Mutational analysis of a nanobody against a Babesia selenoprotein F/M domain-containing protein

The target was a selenoprotein F/M domain-containing protein from Babesia, possibly a single domain of it, with the sequence: MRSNAAKRIDRMLTFRPMPLNQLKKIEVTYARNNECVSDFVRDLVPLMAYGNKHIVFRTKTVEAEEEEYCALSLNSGSNTTLNLKLYRYPLQILQRILDIAGTEAEDTRNS

The site comprised helices and loops bearing both charged and hydrophobic side chains. The starting binder was a 113-residue nanobody: QVQLQESGGGLVQPGGSLRLSCAASGTPISLLALGWYRQAPGKERELVASINLLDITEYAESVEGRFTISRDNVKNTLYLQMNSLKPEDTAMYYCRDRLRNSWGQGTQVTVSS

Predicted structure:
Amino acid sequence: MRSNAAKRIDRMLTFRPMPLNQLKKIEVTYARNNECVSDFVRDLVPLMAYGNKHIVFRTKTVEAEEEEYCALSLNSGSNTTLNLKLYRYPLQILQRILDIAGTEAEDTRNS
Amino acid sequence: QVQLQESGGGLVQPGGSLRLSCAASGTPISLLALGWYRQAPGKERELVASINLLDITEYAESVEGRFTISRDNVKNTLYLQMNSLKPEDTAMYYCRDRLRNSWGQGTQVTVSS
Repeated sequence: MRSNAAKRIDRMLTFRPMPLNQLKKIEVTYARNNECVSDFVRDLVPLMAYGNKHIVFRTKTVEAEEEEYCALSLNSGSNTTLNLKLYRYPLQILQRILDIAGTEAEDTRNS
Repeated sequence: QVQLQESGGGLVQPGGSLRLSCAASGTPISLLALGWYRQAPGKERELVASINLLDITEYAESVEGRFTISRDNVKNTLYLQMNSLKPEDTAMYYCRDRLRNSWGQGTQVTVSS
């Protein structure tokens, strides 16, 4: 992702609530020892939920050897699943969610 | 990018107090999920205290009741107030932005007679 995506994330963190109108449900299944996802759940999920009461949030912890994923359900009926073992820090996960379900997403994903 | 600079470390006697500071630049501190970590020689770096964007704090059991994490959004600075210091608190102390995986350079705290 380009530096423009990083600037977009900074604006979303300062502009509350986040523009997640397309998101209906988010389900996060992760191991407690995955520090990246644990930090995402603890620190970013509450910010996503602020002012977005239409979103259903589900979180579940699993053992380290099990699959870790984030399932996104959109109002359109589309579903997307993110492999949470691929991310190294929490803002990468938020960037991806905003790309998929944000109403202000930039078209930088298809290059 | 986020840059973090610790200060306030030093030599203190057991039972004494110190306040560590972590000055942040590049991003308002209110947008950071921050933690203080420490590393004694030969040991793993460990979380001491954390504060998230909603001001929810957590502490390691070994420091609970003695250490207090806080931040000043105007000065863009994170603090760790350390009271009732013990020799086992001797370590290099680091601040970290957990959301961007950015670390400061560290400040040494030594608790000794």

All structures and binding outcomes came from prediction, and none was measured. Numbering is sequential along each chain and follows no antibody scheme.

In the starting model, the binder's CDR1 placed L31 against target L13 and T14, and A33 against target D43. In CDR2, L53 and L54 rested on target L47, and E58 formed a salt bridge with target R42. In CDR3, R96, R98 and R100 paired with target E35, D39 and D10, respectively, while L99 lay against target L44 and L91. Each variant was built on the best design so far, the incumbent, and its mutations were kept only if it ranked higher.

Predicted binding under P28A and E58D was preserved. Position 28 made no stable contact as either residue. The shorter aspartate at 58 only grazed target R42, losing the salt bridge, while binder L53 and L54 gained contact with target F15. The bridge may have been dispensable, or the new packing may have offset its loss.

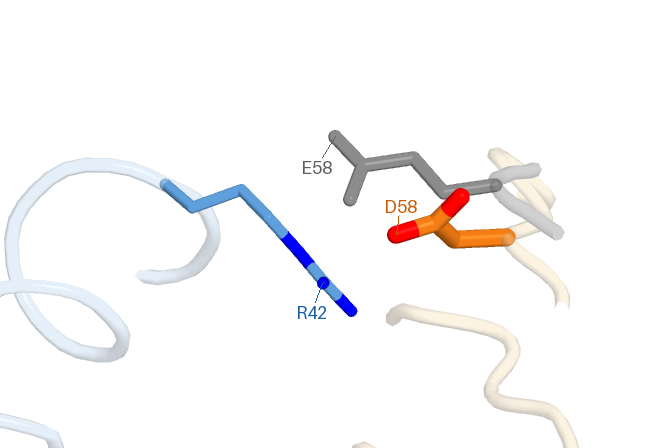
E58D beside target R42, with the old side chain in gray, the new one in orange and target residues in blue. These views use one predicted model apiece and draw its polar contacts as dashes; the description keeps to bonds found in a majority of the models.

The combination of R98S and R100F left modelled engagement comparable to the incumbent's. The salt bridges to target D39 and D10 disappeared, as did that between binder E58 and target R42. In apparent compensation, S98 hydrogen-bonded to target D43, and the F100 ring settled against target I9, Y89 and L91.

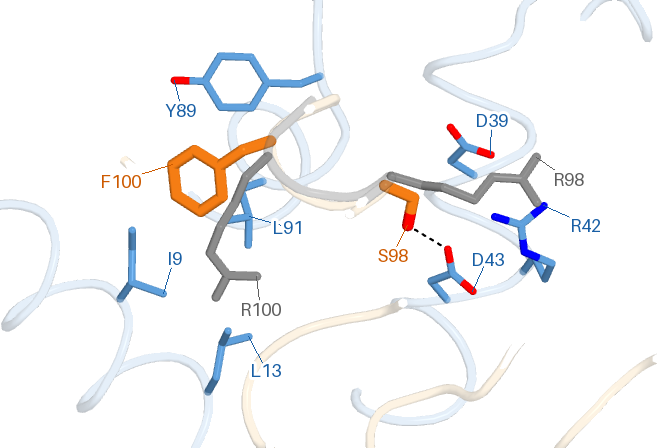
R98S and R100F with target I9, D39, R42, D43, Y89 and L91.

With N52A and R98W, the binder was predicted to underperform the incumbent by a wide margin. N52 had only brushed target R42 and D43, whereas R98 had paired with target D39. The variant could not be placed reliably. A bulky, neutral indole may suit this charged patch poorly, although the two mutations were not separated.

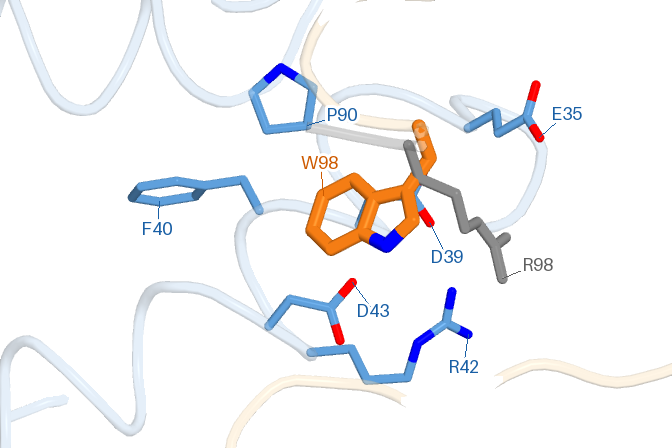
R98W laid onto the earlier pose, near target E35, D39, R42 and D43.

For the L53K and N101S variant, computed affinity declined. L53 had rested on target L47, and N101 had lightly touched target Y89. No dependable pose emerged, but putting a charge in place of a leucine-to-leucine contact was a plausible cost.

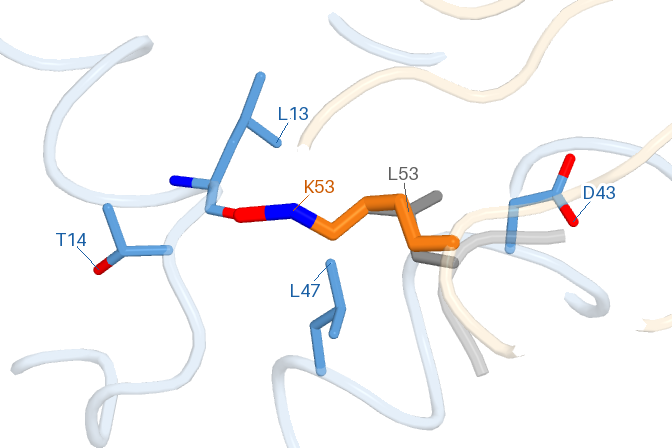
L53K with target L13, T14, D43 and L47.

The binder with L31Y and R98L was a much weaker predicted hit than the incumbent, and its placement was uncertain. Leucine at 98 could not retain the salt bridge to target D39, and tyrosine may have been too large where L31 had met target L13 and T14. Either could have been responsible.

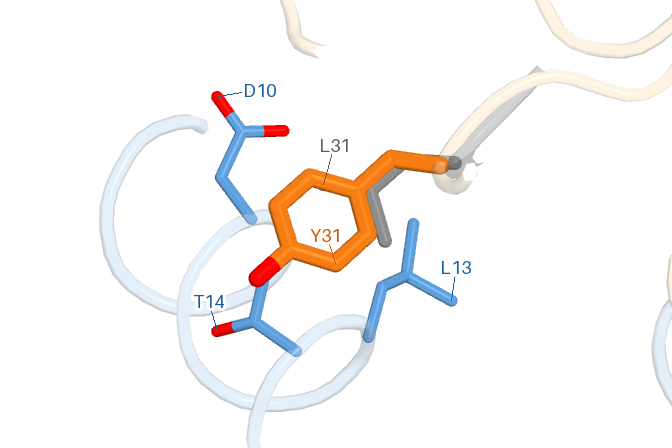
L31Y laid onto the earlier pose, near target D10, L13 and T14.

Introducing N52D and R98Q greatly loosened the modelled grip on the target, leaving no well-defined pose. The pair removed the positive charge facing target D39 and added a negative one near target D43. Both changes would be expected to reduce attraction to this acidic stretch.

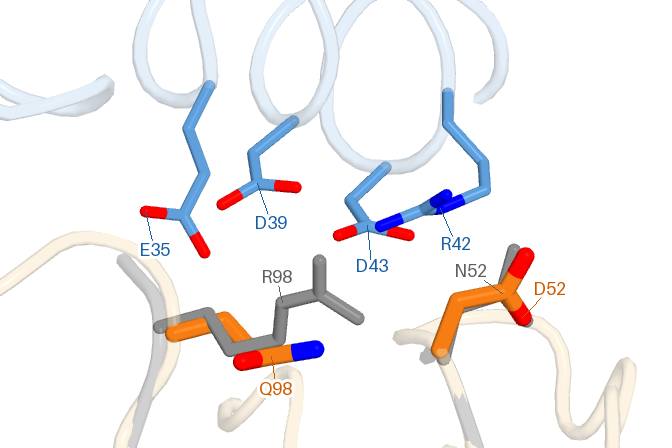
R98Q and N52D laid onto the earlier pose, near target E35, D39, R42 and D43.

Predicted binding under A33R and L99I was impaired. The small A33 had sat against target D43, and L99 against target L44 and L91. Arginine may have lacked room despite its complementary charge, or the β-branched isoleucine may have fitted the hydrophobic patch poorly. The model was too uncertain to distinguish these explanations.

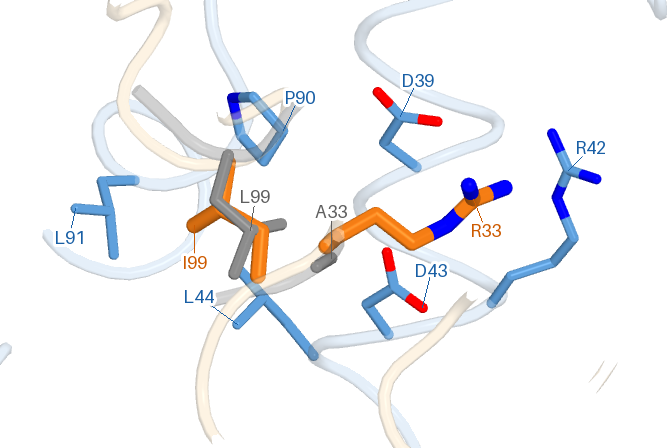
L99I and A33R with target D39, R42, D43, L44, P90 and L91.

Together, R98K and R100S greatly improved modelled engagement, and this variant became the incumbent. K98 lay against target D39 without the former salt bridge and remained near the like-charged target R42. S100 gave up the bridge to target D10 and only skimmed target Y89 and L91. The whole binder also shifted: P28 reached target F15, and L31 moved onto target M12 and F15, while A33 left target D43 and L54 left target L47. Removing the long arginines may have permitted a pose with better hydrophobic packing by CDR1, but neither mutation could be credited alone.

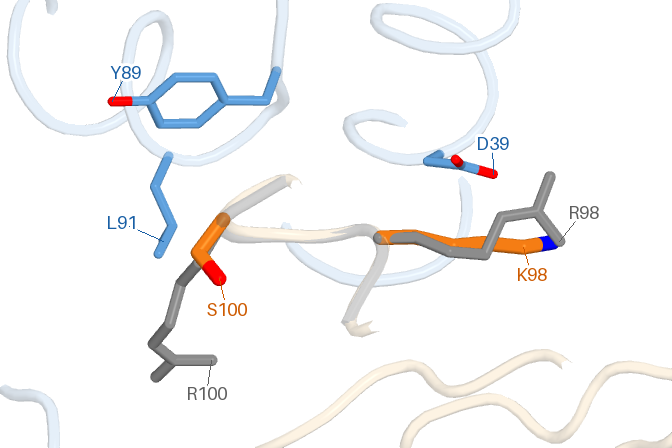
R98K and R100S near target D39, Y89 and L91, with the old binder laid onto the new pose.

For the L31A and D55N variant, computed affinity fell sharply, and no reliable pose was found. In the incumbent's shifted pose, L31 covered target M12 and F15, and D55 formed a salt bridge with target R8. Alanine removed most of the hydrophobic side chain and asparagine removed the charge, so both interactions were probably compromised.

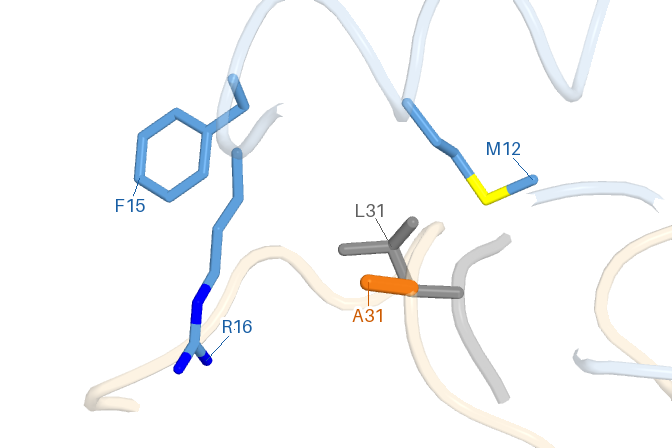
L31A with target M12, F15 and R16.

The binder with D55S alone was a far weaker predicted hit. Serine made no persistent contact in place of the salt bridge to target R8, and binder L53 lost its packing against target M12. This single mutation suggested that the aspartate both paired with the arginine and helped to seat CDR2.

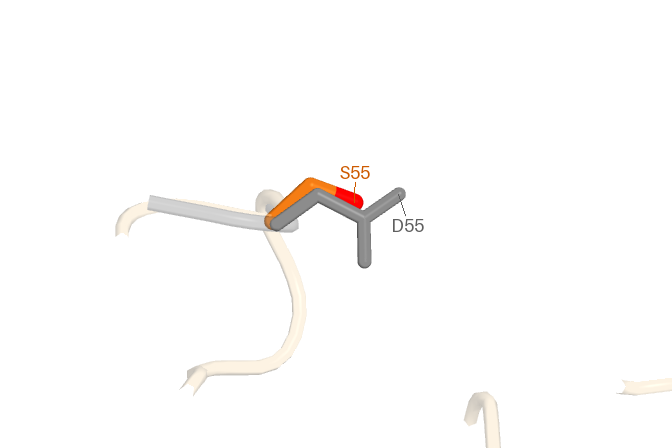
D55S, with the old binder laid onto the new pose and no target residue near enough to draw.

Introducing S100T loosened the predicted grip on the target. Serine and threonine both made only marginal contact with target Y89 and L91, so the contacts did not explain the decline. A β-branched side chain may have disturbed the local shape of CDR3.

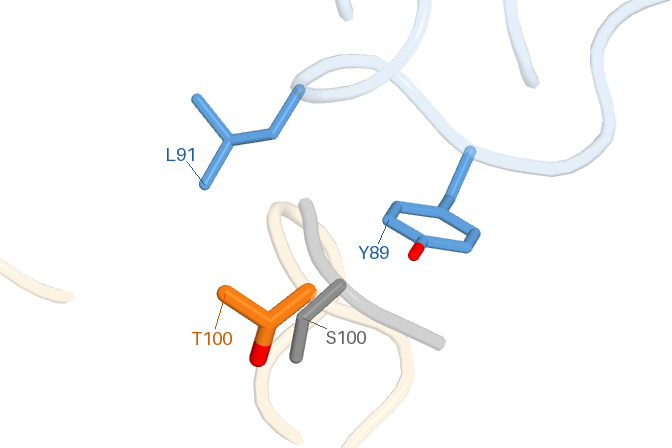
S100T with target Y89 and L91.

Modelled binding under L99I and S100F was severely impaired, with no trustworthy pose. L99 had nestled among target L44, P90 and L91 and shared a backbone hydrogen bond with the last of these, an arrangement that isoleucine may have distorted. Phenylalanine at 100 had been tolerated alongside R98S in the starting design, so any cost of replacing the lightly engaged serine with it would have depended on context.

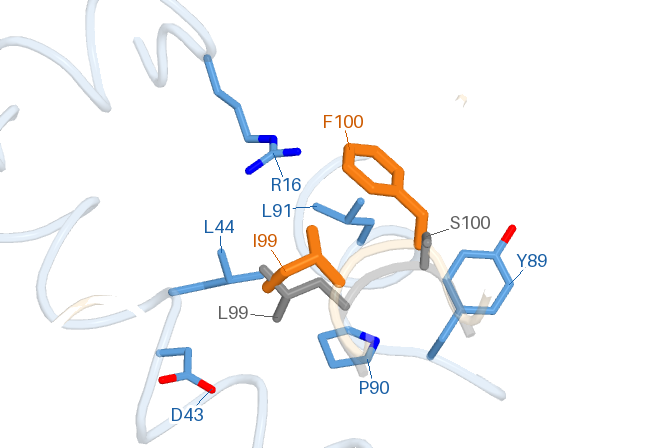
L99I and S100F laid onto the earlier pose, near target L44, Y89, P90 and L91.

The pairing of D55G and K98R strongly reduced predicted engagement. The restored arginine formed a salt bridge with target D43, which binder A33 also touched again. However, G55 lost the bridge to target R8, binder P28 and L31 left target F15, and binder L53 left target M12. Because removing D55 had already been costly alone, the decline could not be assigned to the arginine.

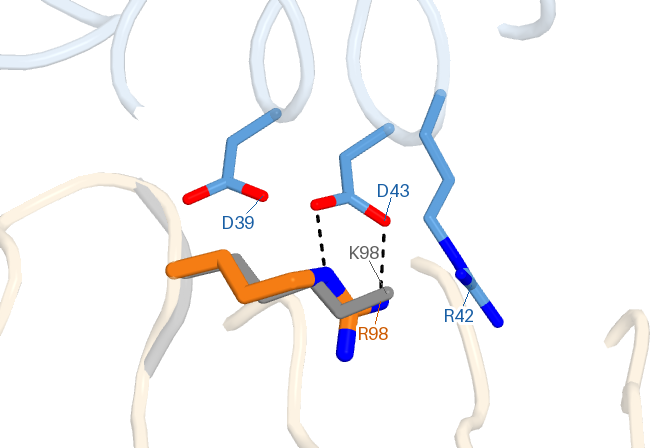
K98R near target D39, R42 and D43, with the old binder laid onto the new pose.

With L31I and L53D, the binder fell far short of the incumbent in the prediction and could not be placed with confidence. L53 had lain against target M12 and D43, with a backbone hydrogen bond to target R8. Aspartate there probably sacrificed hydrophobic contact and faced a like charge, while isoleucine at 31 may have altered the fit against target M12 and F15.

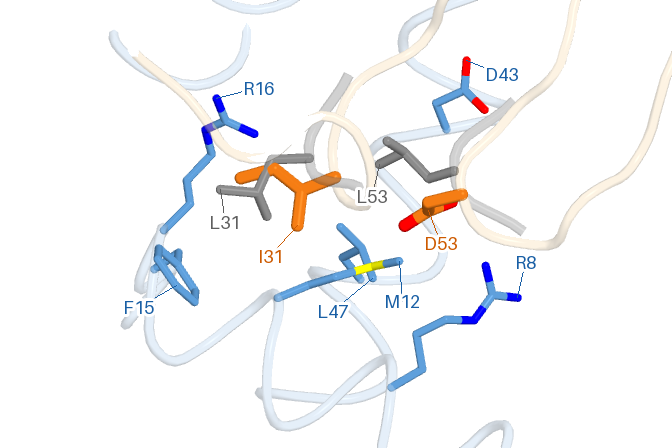
L53D and L31I laid onto the earlier pose, near target R8, M12, F15 and D43.

For the L34M variant, computed affinity improved, and the mutation was carried forward. Neither leucine nor methionine at this CDR1 position contacted the target consistently. Elsewhere, binder L53 gained a backbone hydrogen bond to target D43, and binder P28 lost contact with target F15. The benefit was presumably indirect, perhaps arising from repacking beneath the binding loops.

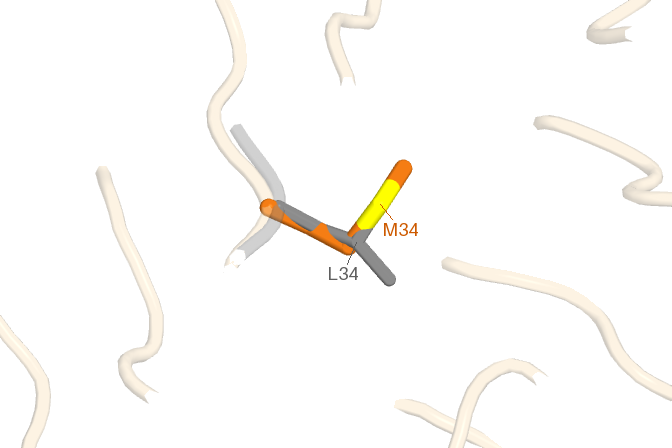
L34M, with no target residue near enough to draw.

The binder with L54V and L99T was a much weaker predicted hit than the new incumbent, and its pose was unresolved. Valine shortened a side chain that had reached target I9. Threonine put a smaller, polar, β-branched residue where leucine had met target L44, P90 and L91, probably a poor match for that nonpolar surface.

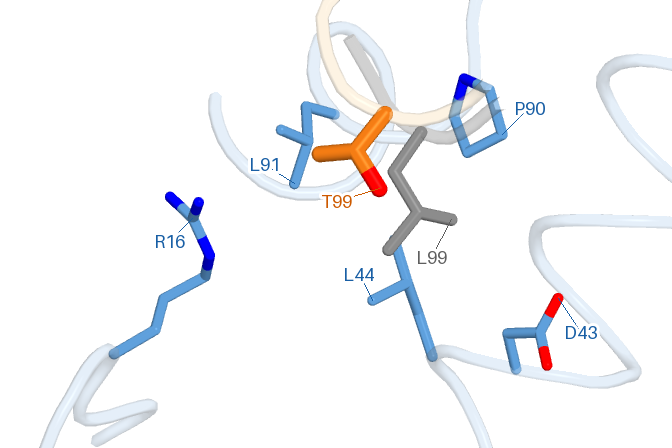
L99T laid onto the earlier pose, near target L44, P90 and L91.

Introducing T27D and S100T greatly weakened the modelled grip and gave no credible pose. T27 had only grazed target F15, and S100 had done likewise at target Y89 and L91. S100T had been unfavorable alone, and a charge beside the target's phenyl ring may have added to the penalty.

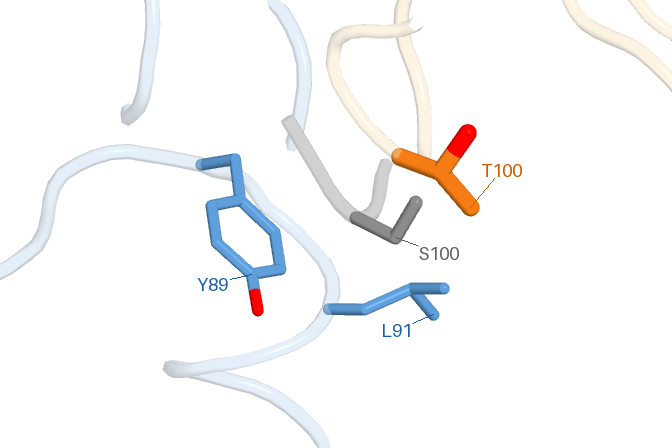
S100T beside target Y89 and L91.

Predicted binding under L31M and N101G was improved, and both mutations entered the incumbent. M31 kept the contacts with target M12 and F15, whereas G101 largely gave up the asparagine's packing against target Y89. Binder K98 gained a salt bridge with target E35. The flexible methionine may have fitted better, or glycine may have let CDR3 adjust, but their contributions were not isolated.

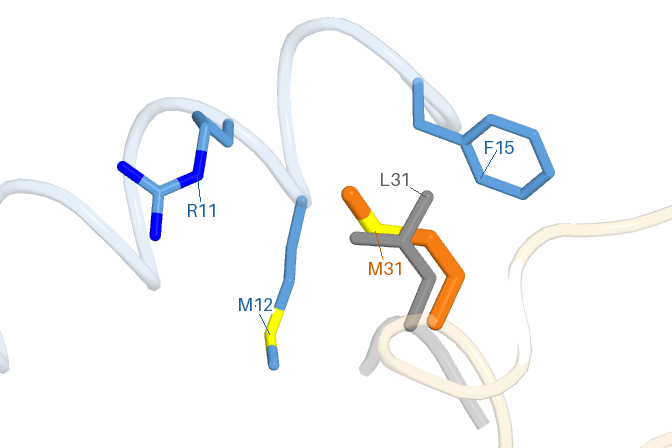
L31M with target R11, M12 and F15.

The combination of R96E and L99Y sharply reduced modelled engagement, and no reliable placement remained. R96E turned a salt bridge with target E35 into a likely repulsion. Tyrosine at 99 was possibly too bulky for the space that leucine had occupied among target L44, P90 and L91.

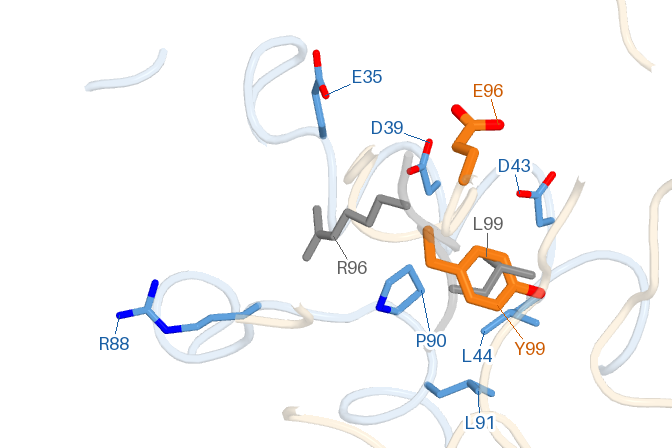
L99Y and R96E laid onto the earlier pose, near target E35, L44, P90 and L91.

The best design overall carried L31M, L34M, R98K, R100S and N101G. It had a confidently modelled interface and was predicted to bind far better than the starting nanobody. Its sequence was: QVQLQESGGGLVQPGGSLRLSCAASGTPISMLAMGWYRQAPGKERELVASINLLDITEYAESVEGRFTISRDNVKNTLYLQMNSLKPEDTAMYYCRDKLSGSWGQGTQVTVSS

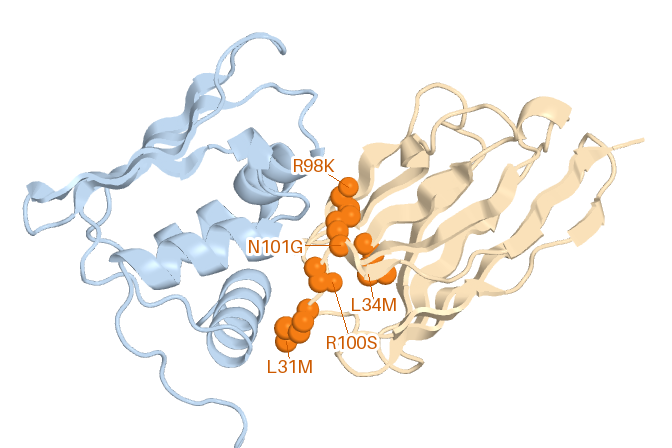
The final complex, with the target in pale blue, the binder in pale orange and the side chains that differ from the start as orange spheres.

Taken together, the predictions favored a binder that covered the target's hydrophobic patches and set positive charges against its acidic residues. Binder L99 occupied the patch of target L44, P90 and L91, backed by a main-chain hydrogen bond. Every variant with isoleucine, threonine or tyrosine there ranked lower, although each carried a second mutation. The patch at target M12 and F15 accepted methionine or leucine at binder position 31, with binder T27 and P28 also against the phenyl ring. Binder L53 spanned target M12 and D43, with backbone hydrogen bonds to target R8 and D43, and variants that charged this position fared worse.

Among the polar contacts, the favored design paired R96 with target E35, K98 with target E35 and D39, and E58 with target R42, while framework Y37 hydrogen-bonded to target E35. Aspartate was preferred at binder position 55, although its bridge to target R8 was not among the final model's contacts. Single mutations also supported methionine over leucine at 34 and serine over threonine at 100, despite little or no direct contact. The predictions argued against removing the acid at 55 and, less decisively because the mutations were paired, against reversing the charge at 96, placing large hydrophobic residues at 98, or using alanine, isoleucine or tyrosine at 31.